# Variants of a minibinder against a Bacillaceae DUF1694 domain-containing protein

The target is a DUF1694 domain-containing protein from Bacillaceae.

Target sequence: MSKNIDDYLDRGMKGNPETKPSERREYLTQLRERIIIALTNGQVLNKKVYYPLEDLMKRYPQCHLYLDGELGYQNLSKYVRLAKANKVPFTMVDDKQFSTKIGLVLSNATAIDKENIFVEQEEFLRHLR

Starting binder sequence: SSRLGREAFMRVAREAAALYGGIVEPGEVDLDNLTAEQFDAFMRTAEREVAKADIEQRRLERKNGHN

Structure prediction before any mutation:
Amino acid sequence: MSKNIDDYLDRGMKGNPETKPSERREYLTQLRERIIIALTNGQVLNKKVYYPLEDLMKRYPQCHLYLDGELGYQNLSKYVRLAKANKVPFTMVDDKQFSTKIGLVLSNATAIDKENIFVEQEEFLRHLR
Amino acid sequence: SSRLGREAFMRVAREAAALYGGIVEPGEVDLDNLTAEQFDAFMRTAEREVAKADIEQRRLERKNGHN
Repeated sequence: MSKNIDDYLDRGMKGNPETKPSERREYLTQLRERIIIALTNGQVLNKKVYYPLEDLMKRYPQCHLYLDGELGYQNLSKYVRLAKANKVPFTMVDDKQFSTKIGLVLSNATAIDKENIFVEQEEFLRHLR
Repeated sequence: SSRLGREAFMRVAREAAALYGGIVEPGEVDLDNLTAEQFDAFMRTAEREVAKADIEQRRLERKNGHN
């Protein structure tokens, strides 16, 4: 536990301070290292659900869904319902200082360091329900 | 979605967190502790309030933009 506090302070003291705050603003408060998958604003605006997100919710029982509150009820409700149906906790991010191009992230409780967290548009469009 | 609609949604989310024991931190509204009944109530209220706000936004835009 004290090691986690020291690690946090070391990153803030040794790293570029703008990198960690900018990373959290880009990734809806989450560190990049914990992200399982991210959907862009444009992808979340689609009326249909990107259903592989549900498979990931089941695969990662310690996951947490973060949603950009600026997208509004009509765009977010389908994913809020998906998270609730799968017993995945969710958080609405309401950061007035920044807009990000990311509309939602599925985050893990611990670092997983996935190399690729985005969904290519062709892959996205093939997996809508 | 309209600006008033988006603001209404986040207002309803904050109210639900306050009412049902969720966590509200600066920039974040955590609603992961809702029972099924509380979740349904939250979603119904959000849908209603967002719809009302969207109507009001369109009304204001017609008054200001098409006079």

All structures and effects described here come from computation, and none has been measured in an experiment.

## Glu28Ala and Ala36Asp

Together, Glu28Ala and Ala36Asp are expected to help relative to the starting design. On the binder's strand, Glu28 lies against target Thr29 and Thr91, whereas alanine only grazes the surface. In the second helix, Asp36 turns a marginal contact with target Lys84 into a salt bridge. Binder Met10 also loses contact with target Gly69. The new charge pair is a plausible source of the gain, though neither edit is tested alone. Both are carried forward as the baseline, the best design so far.

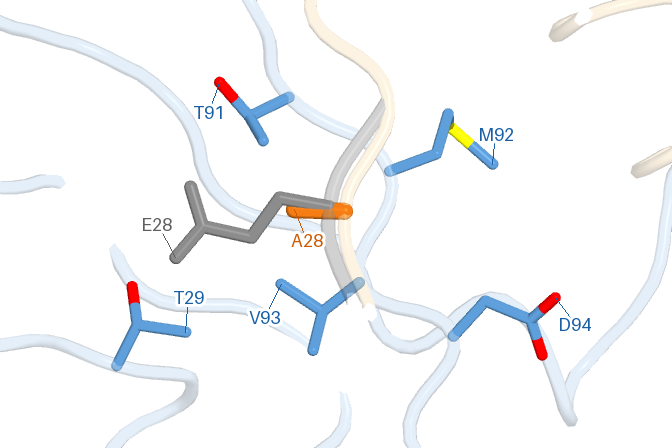
Glu28Ala is shown with the old side chain in gray, the new one in orange, and target Thr29 and Thr91 to Asp94 in blue. The close-ups each come from a single predicted structure, whose polar contacts are dashed; the description keeps to bonds found in a majority of the models.

## Met10Thr

Met10Thr, in the binder's first helix, is expected to hurt. Methionine reaches both Met92 and Asp94 of the target, while the shorter, branched threonine keeps only Asp94. A backbone hydrogen bond appears from binder Ala28 to target Asp94, but apparently does not make up for the lost nonpolar contact. Met10 stays.

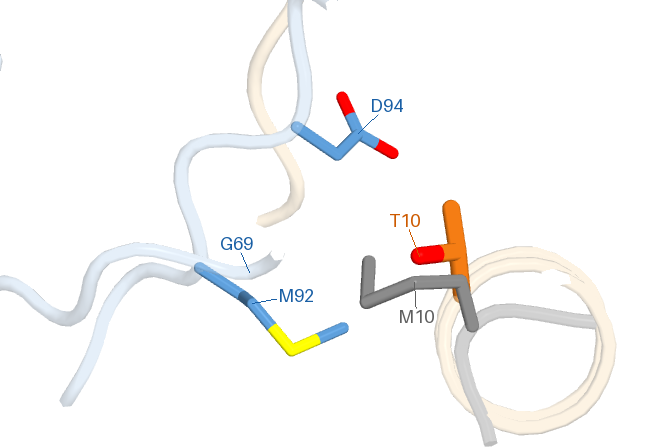
Met10Thr is shown with target Gly69, Met92 and Asp94.

## Asp32Gln

The loop edit Asp32Gln is expected to help. Both side chains rest against target Pro89, so the contacts do not explain the difference. One possibility is that a neutral amide is easier than a carboxylate to shield from water beside the proline ring. Gln32 joins the baseline.

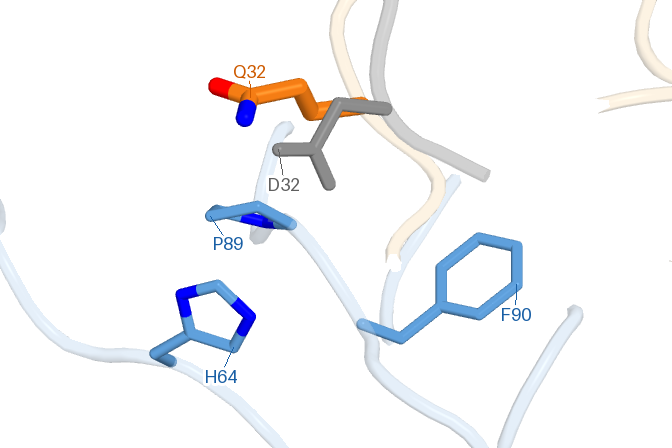
Asp32Gln appears beside target His64, Pro89 and Phe90.

## Met43Tyr

Met43Tyr is expected to hurt severely. In the baseline, this second-helix methionine fits against Tyr73, Ser77, Val80 and Arg81 on a target helix. The variant yields no reliable model of the complex, so its contacts are unknown. A rigid aromatic ring may be unable to follow a surface that suits a flexible chain, and methionine is retained.

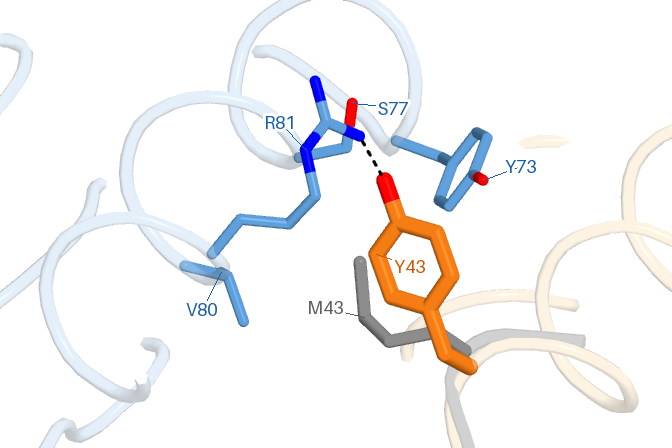
Met43Tyr is drawn with target Tyr73, Ser77, Val80 and Arg81.

## Leu34Asp

In the loop before the binder's second helix, Leu34Asp is expected to hurt. Leu34 forms a backbone hydrogen bond to target Lys84, but aspartate hardly engages that lysine despite its opposite charge. Binder Phe42 also loses its contact with target Phe90. Leucine may hold the loop in a shape that supports both interactions, and it stays in the baseline.

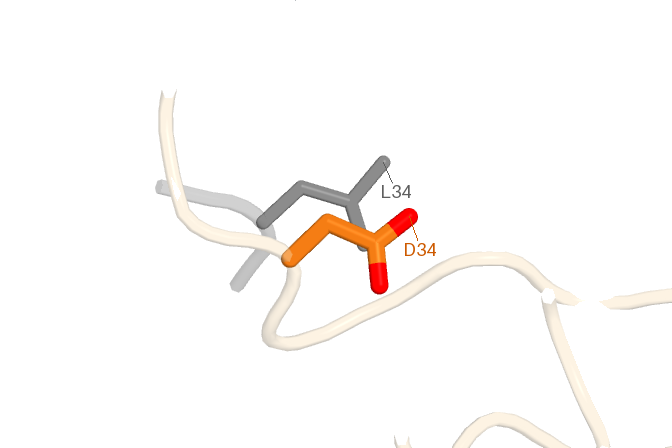
Leu34Asp is shown alone, with no target residue near enough to draw.

## Ala13Tyr

The first-helix edit Ala13Tyr is expected to hurt greatly. Alanine only brushes target Met92, whereas tyrosine lies against Met92 and Phe90 and hydrogen-bonds to the Phe90 backbone. However, binder Phe9 loses target Leu76, and binder Phe42 loses target Phe90. The large ring probably makes its own contacts by crowding its neighbors. Ala13 is kept.

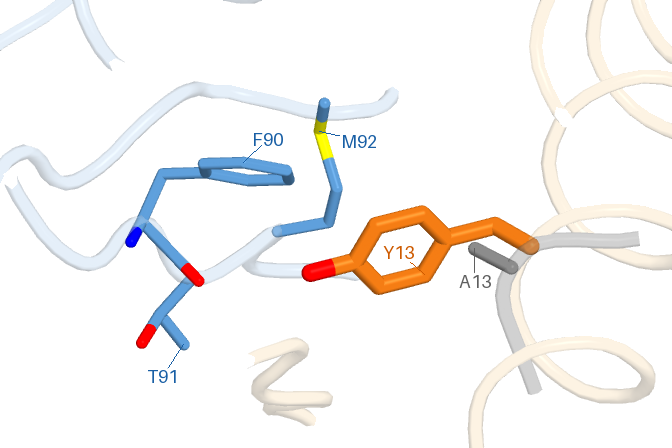
Ala13Tyr is shown with target Phe90, Thr91 and Met92.

## Glu47Leu

Glu47Leu is expected to make little difference. Either residue contacts target Tyr73 from the binder's second helix, which suggests that the carbon portion of the side chain is enough and the charge is dispensable. The baseline keeps Glu47.

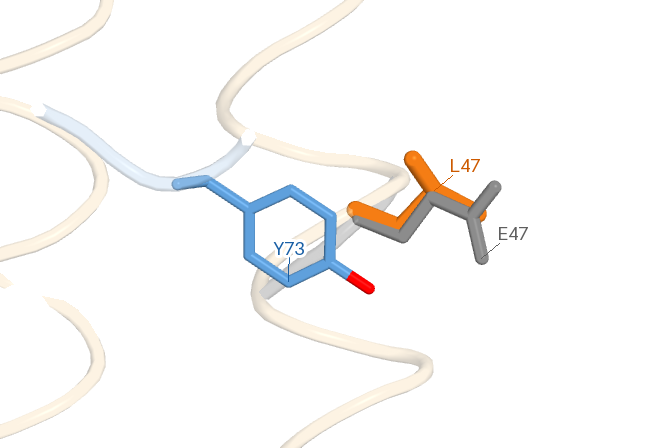
Glu47Leu appears next to target Tyr73.

## Phe9Val and Glu47Asp

Combining Phe9Val with Glu47Asp is expected to hurt badly. In the baseline, Phe9 in the first helix meets target Gly72, Tyr73, Leu76 and Met92, and binder Glu47 also touches Tyr73. The variant cannot be placed on the target with confidence. Losing the broad phenyl ring is a likely cause, but both side chains shorten at once. Neither edit is adopted.

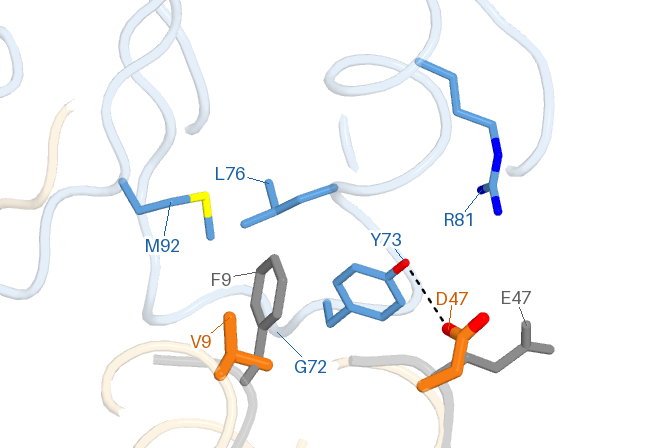
Phe9Val and Glu47Asp are drawn with target Gly72, Tyr73, Leu76, Arg81 and Met92.

## Val29Ala and Asp30Asn

No clear change is expected from the strand edits Val29Ala and Asp30Asn. Binder residue 29 keeps its main-chain hydrogen bond with target Met92. Asn30 adds hydrogen bonds to target His64 and Thr91, which aspartate scarcely contacts. A gain at one position could be masking a loss at the other, or both could be minor. The baseline is unchanged.

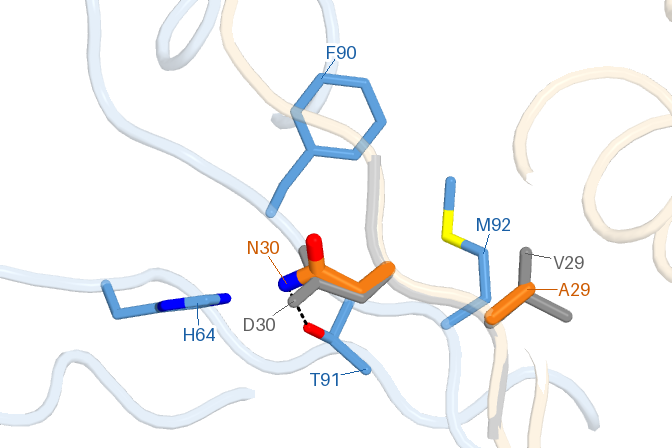
Val29Ala and Asp30Asn are shown with target His64, Phe90, Thr91 and Met92.

## Asp36Glu

Asp36Glu is expected neither to help nor to hurt. The longer glutamate preserves the salt bridge to target Lys84, whose flexible side chain can presumably adjust to either acid. Asp36 remains.

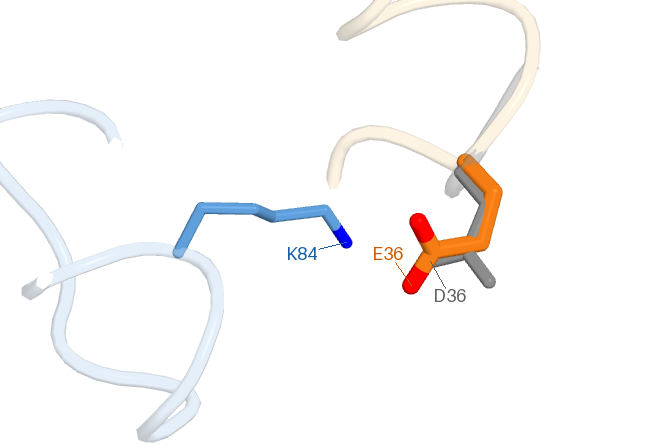
Asp36Glu appears with target Lys84.

## Asp30Thr

On the binder's strand, Asp30Thr is expected to help. Aspartate makes only glancing contact with target His64, Phe90 and Thr91, while threonine hydrogen-bonds to Thr91. The gain comes even though binder Phe9 loses contact with target Gly72 and Leu76. Asparagine also bonds to Thr91, without a net gain in its paired variant, so threonine's preference for strand geometry may contribute. Thr30 enters the baseline.

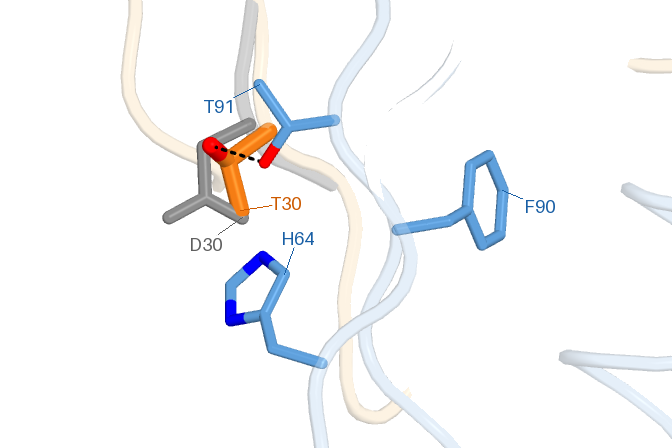
Asp30Thr is drawn with target His64, Phe90 and Thr91.

## Gln32Met

Gln32Met is expected to have little effect. Methionine sits against target Pro89 as glutamine does. Elsewhere, binder Val29 gains contact with target Met92, and binder Ser1 loses a hydrogen bond to the backbone of target Leu71. A more hydrophobic side chain seems to offer no net advantage, and Gln32 stays.

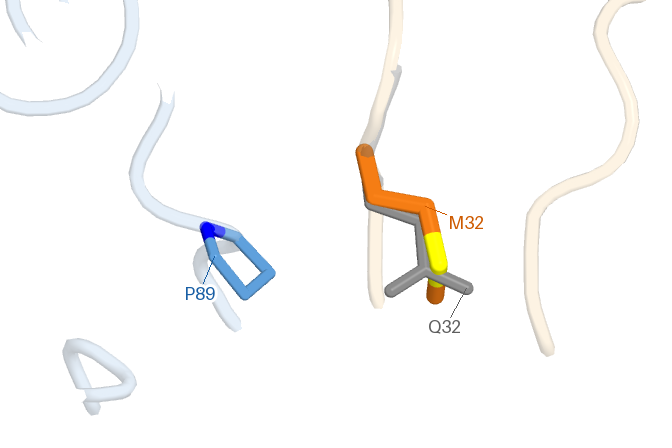
Gln32Met is shown beside target Pro89.

## Phe42Leu

The second-helix edit Phe42Leu is expected to be roughly neutral. Leucine largely gives up the contact with target Phe90, as does binder Phe39, and the bond from binder Ser1 to target Leu71 disappears. Meanwhile, binder Phe9 regains target Leu76 and binder Val29 meets target Met92. This repacking may offset the losses. The baseline retains Phe42.

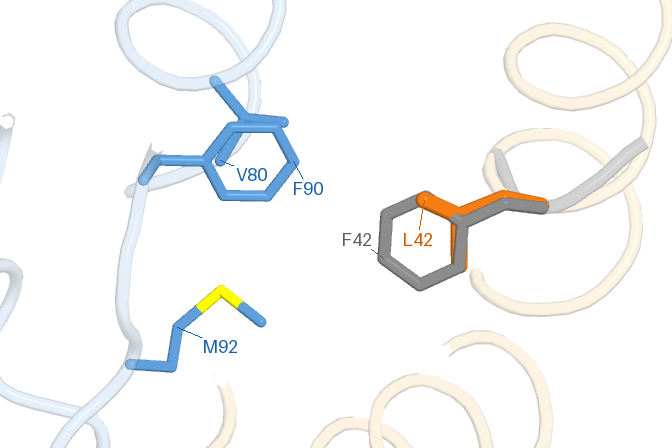
Phe42Leu appears with target Val80, Phe90 and Met92.

## Ala46Thr

Little change is expected from Ala46Thr in the second helix. Both residues touch target Tyr73. Binder Val50 loses that tyrosine and binder Ser1 loses its bond to target Leu71, while binder Phe9 recovers target Gly72. The site appears to accept a slightly larger residue without benefiting from it, and Ala46 is kept.

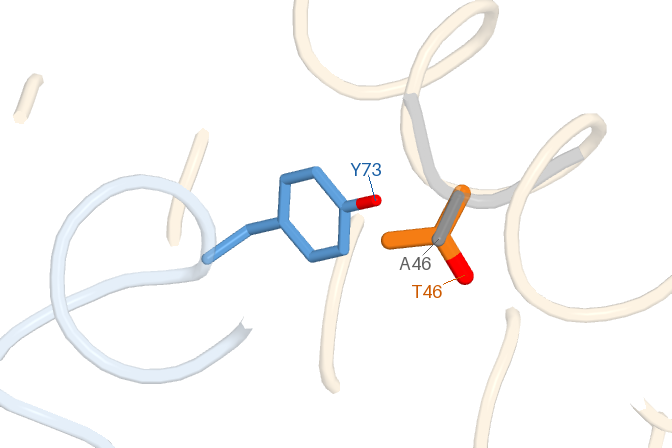
Ala46Thr is drawn next to target Tyr73.

## Phe9Trp and Leu31Arg

As a pair, Phe9Trp and Leu31Arg are expected to hurt substantially. Tryptophan keeps target Tyr73 and Met92 and adds Gly72, Leu76 and Val80. On the binder's strand, arginine preserves leucine's backbone hydrogen bond and packing with target Phe90. Binder Met43 loses target Tyr73, however, and binder Ser1 loses target Leu71.

These contacts do not readily explain so large a penalty. Crowding by the indole ring or a charge beside a nonpolar surface could each be responsible, and neither edit is carried forward.

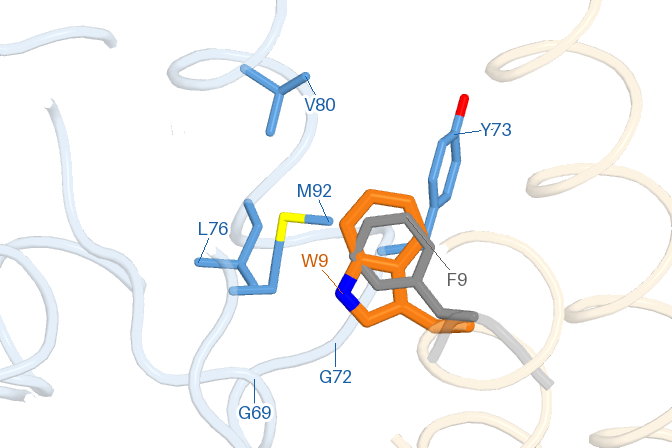
Phe9Trp is shown with target Gly69, Gly72, Tyr73, Leu76, Val80 and Met92.

## Arg3Pro and Gln32Arg

Arg3Pro with Gln32Arg is expected to leave the design about level with the baseline. Binder residue 3 has no stable target contact in either form and lies at the start of a helix, where proline is often tolerated. Arg32 keeps the contact with target Pro89. Glutamine, methionine and arginine all fare similarly, consistent with the earlier gain coming from the removal of aspartate. Neither edit is kept.

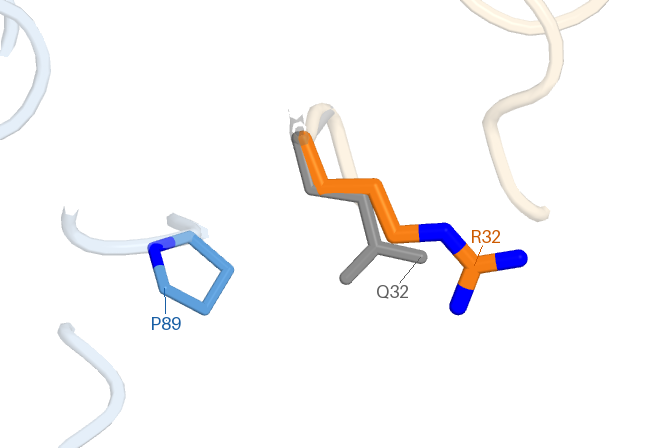
Gln32Arg appears beside target Pro89.

## Ala28Arg and Glu47Asp

Ala28Arg and Glu47Asp together are expected to have no appreciable effect. Where alanine skims the surface, Arg28 hydrogen-bonds to target Thr29 and lies along target Thr91 and Val93. Binder Asp47 still reaches target Tyr73. Its tolerance here points toward Phe9Val as the main problem in the earlier pair, although compensation by Arg28 cannot be excluded. The baseline stands.

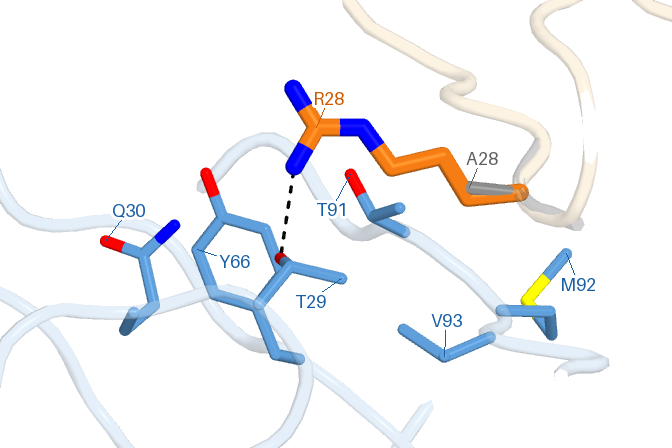
Ala28Arg is drawn with target Thr29, Gln30, Tyr66 and Thr91 to Val93.

## Glu28Ala, Asp30Thr, Asp32Gln and Ala36Asp

The best design overall carries Glu28Ala, Asp30Thr, Asp32Gln and Ala36Asp. Together they are expected to help greatly relative to the start, and the interface is modelled with confidence.

Final binder sequence: SSRLGREAFMRVAREAAALYGGIVEPGAVTLQNLTDEQFDAFMRTAEREVAKADIEQRRLERKNGHN

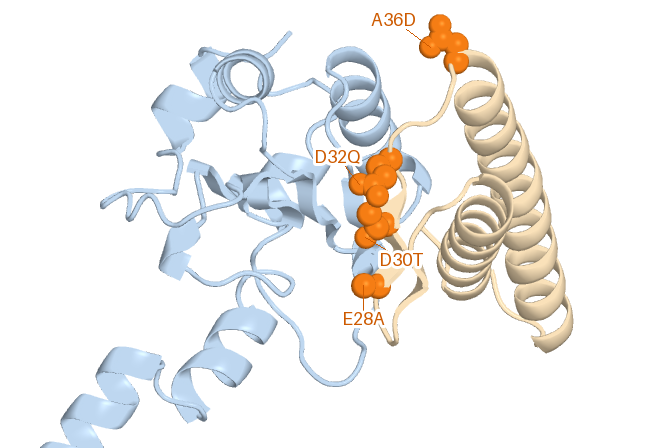
The final complex is shown with the target in pale blue, the binder in pale orange and the side chains that differ from the start as orange spheres.

## What the target wants from a binder

The predictions favor a binder that pairs its backbone with the target's strand, joining binder Gly27, Val29 and Leu31 to target Asp94, Met92 and Phe90, respectively. Threonine suits binder position 30, where it bonds to target Thr91. At position 32, glutamine is preferred to aspartate, and methionine or arginine appears comparable. Leucine is preferred to aspartate at position 34, and either acid at position 36 can pair with target Lys84.

Beside the strand, the models favor closely fitted nonpolar side chains from both binder helices. Phe9 and Met10 cover target Met92, Phe39 and Phe42 meet target Phe90, and the flexible Met43 follows the target helix from Tyr73 to Arg81. Binder Arg6 adds a salt bridge to target Glu70, though neither it nor Phe39 is varied. Binder positions 28, 42, 46 and 47 appear to allow some substitution.

The predictions argue against tyrosine at binder positions 13 and 43 and against shortening Met10 to threonine. With less certainty, because those edits come in pairs, they also discourage resizing Phe9 or placing a charge at position 31. Added contacts alone do not ensure stronger predicted binding, especially when they disturb the packing around them.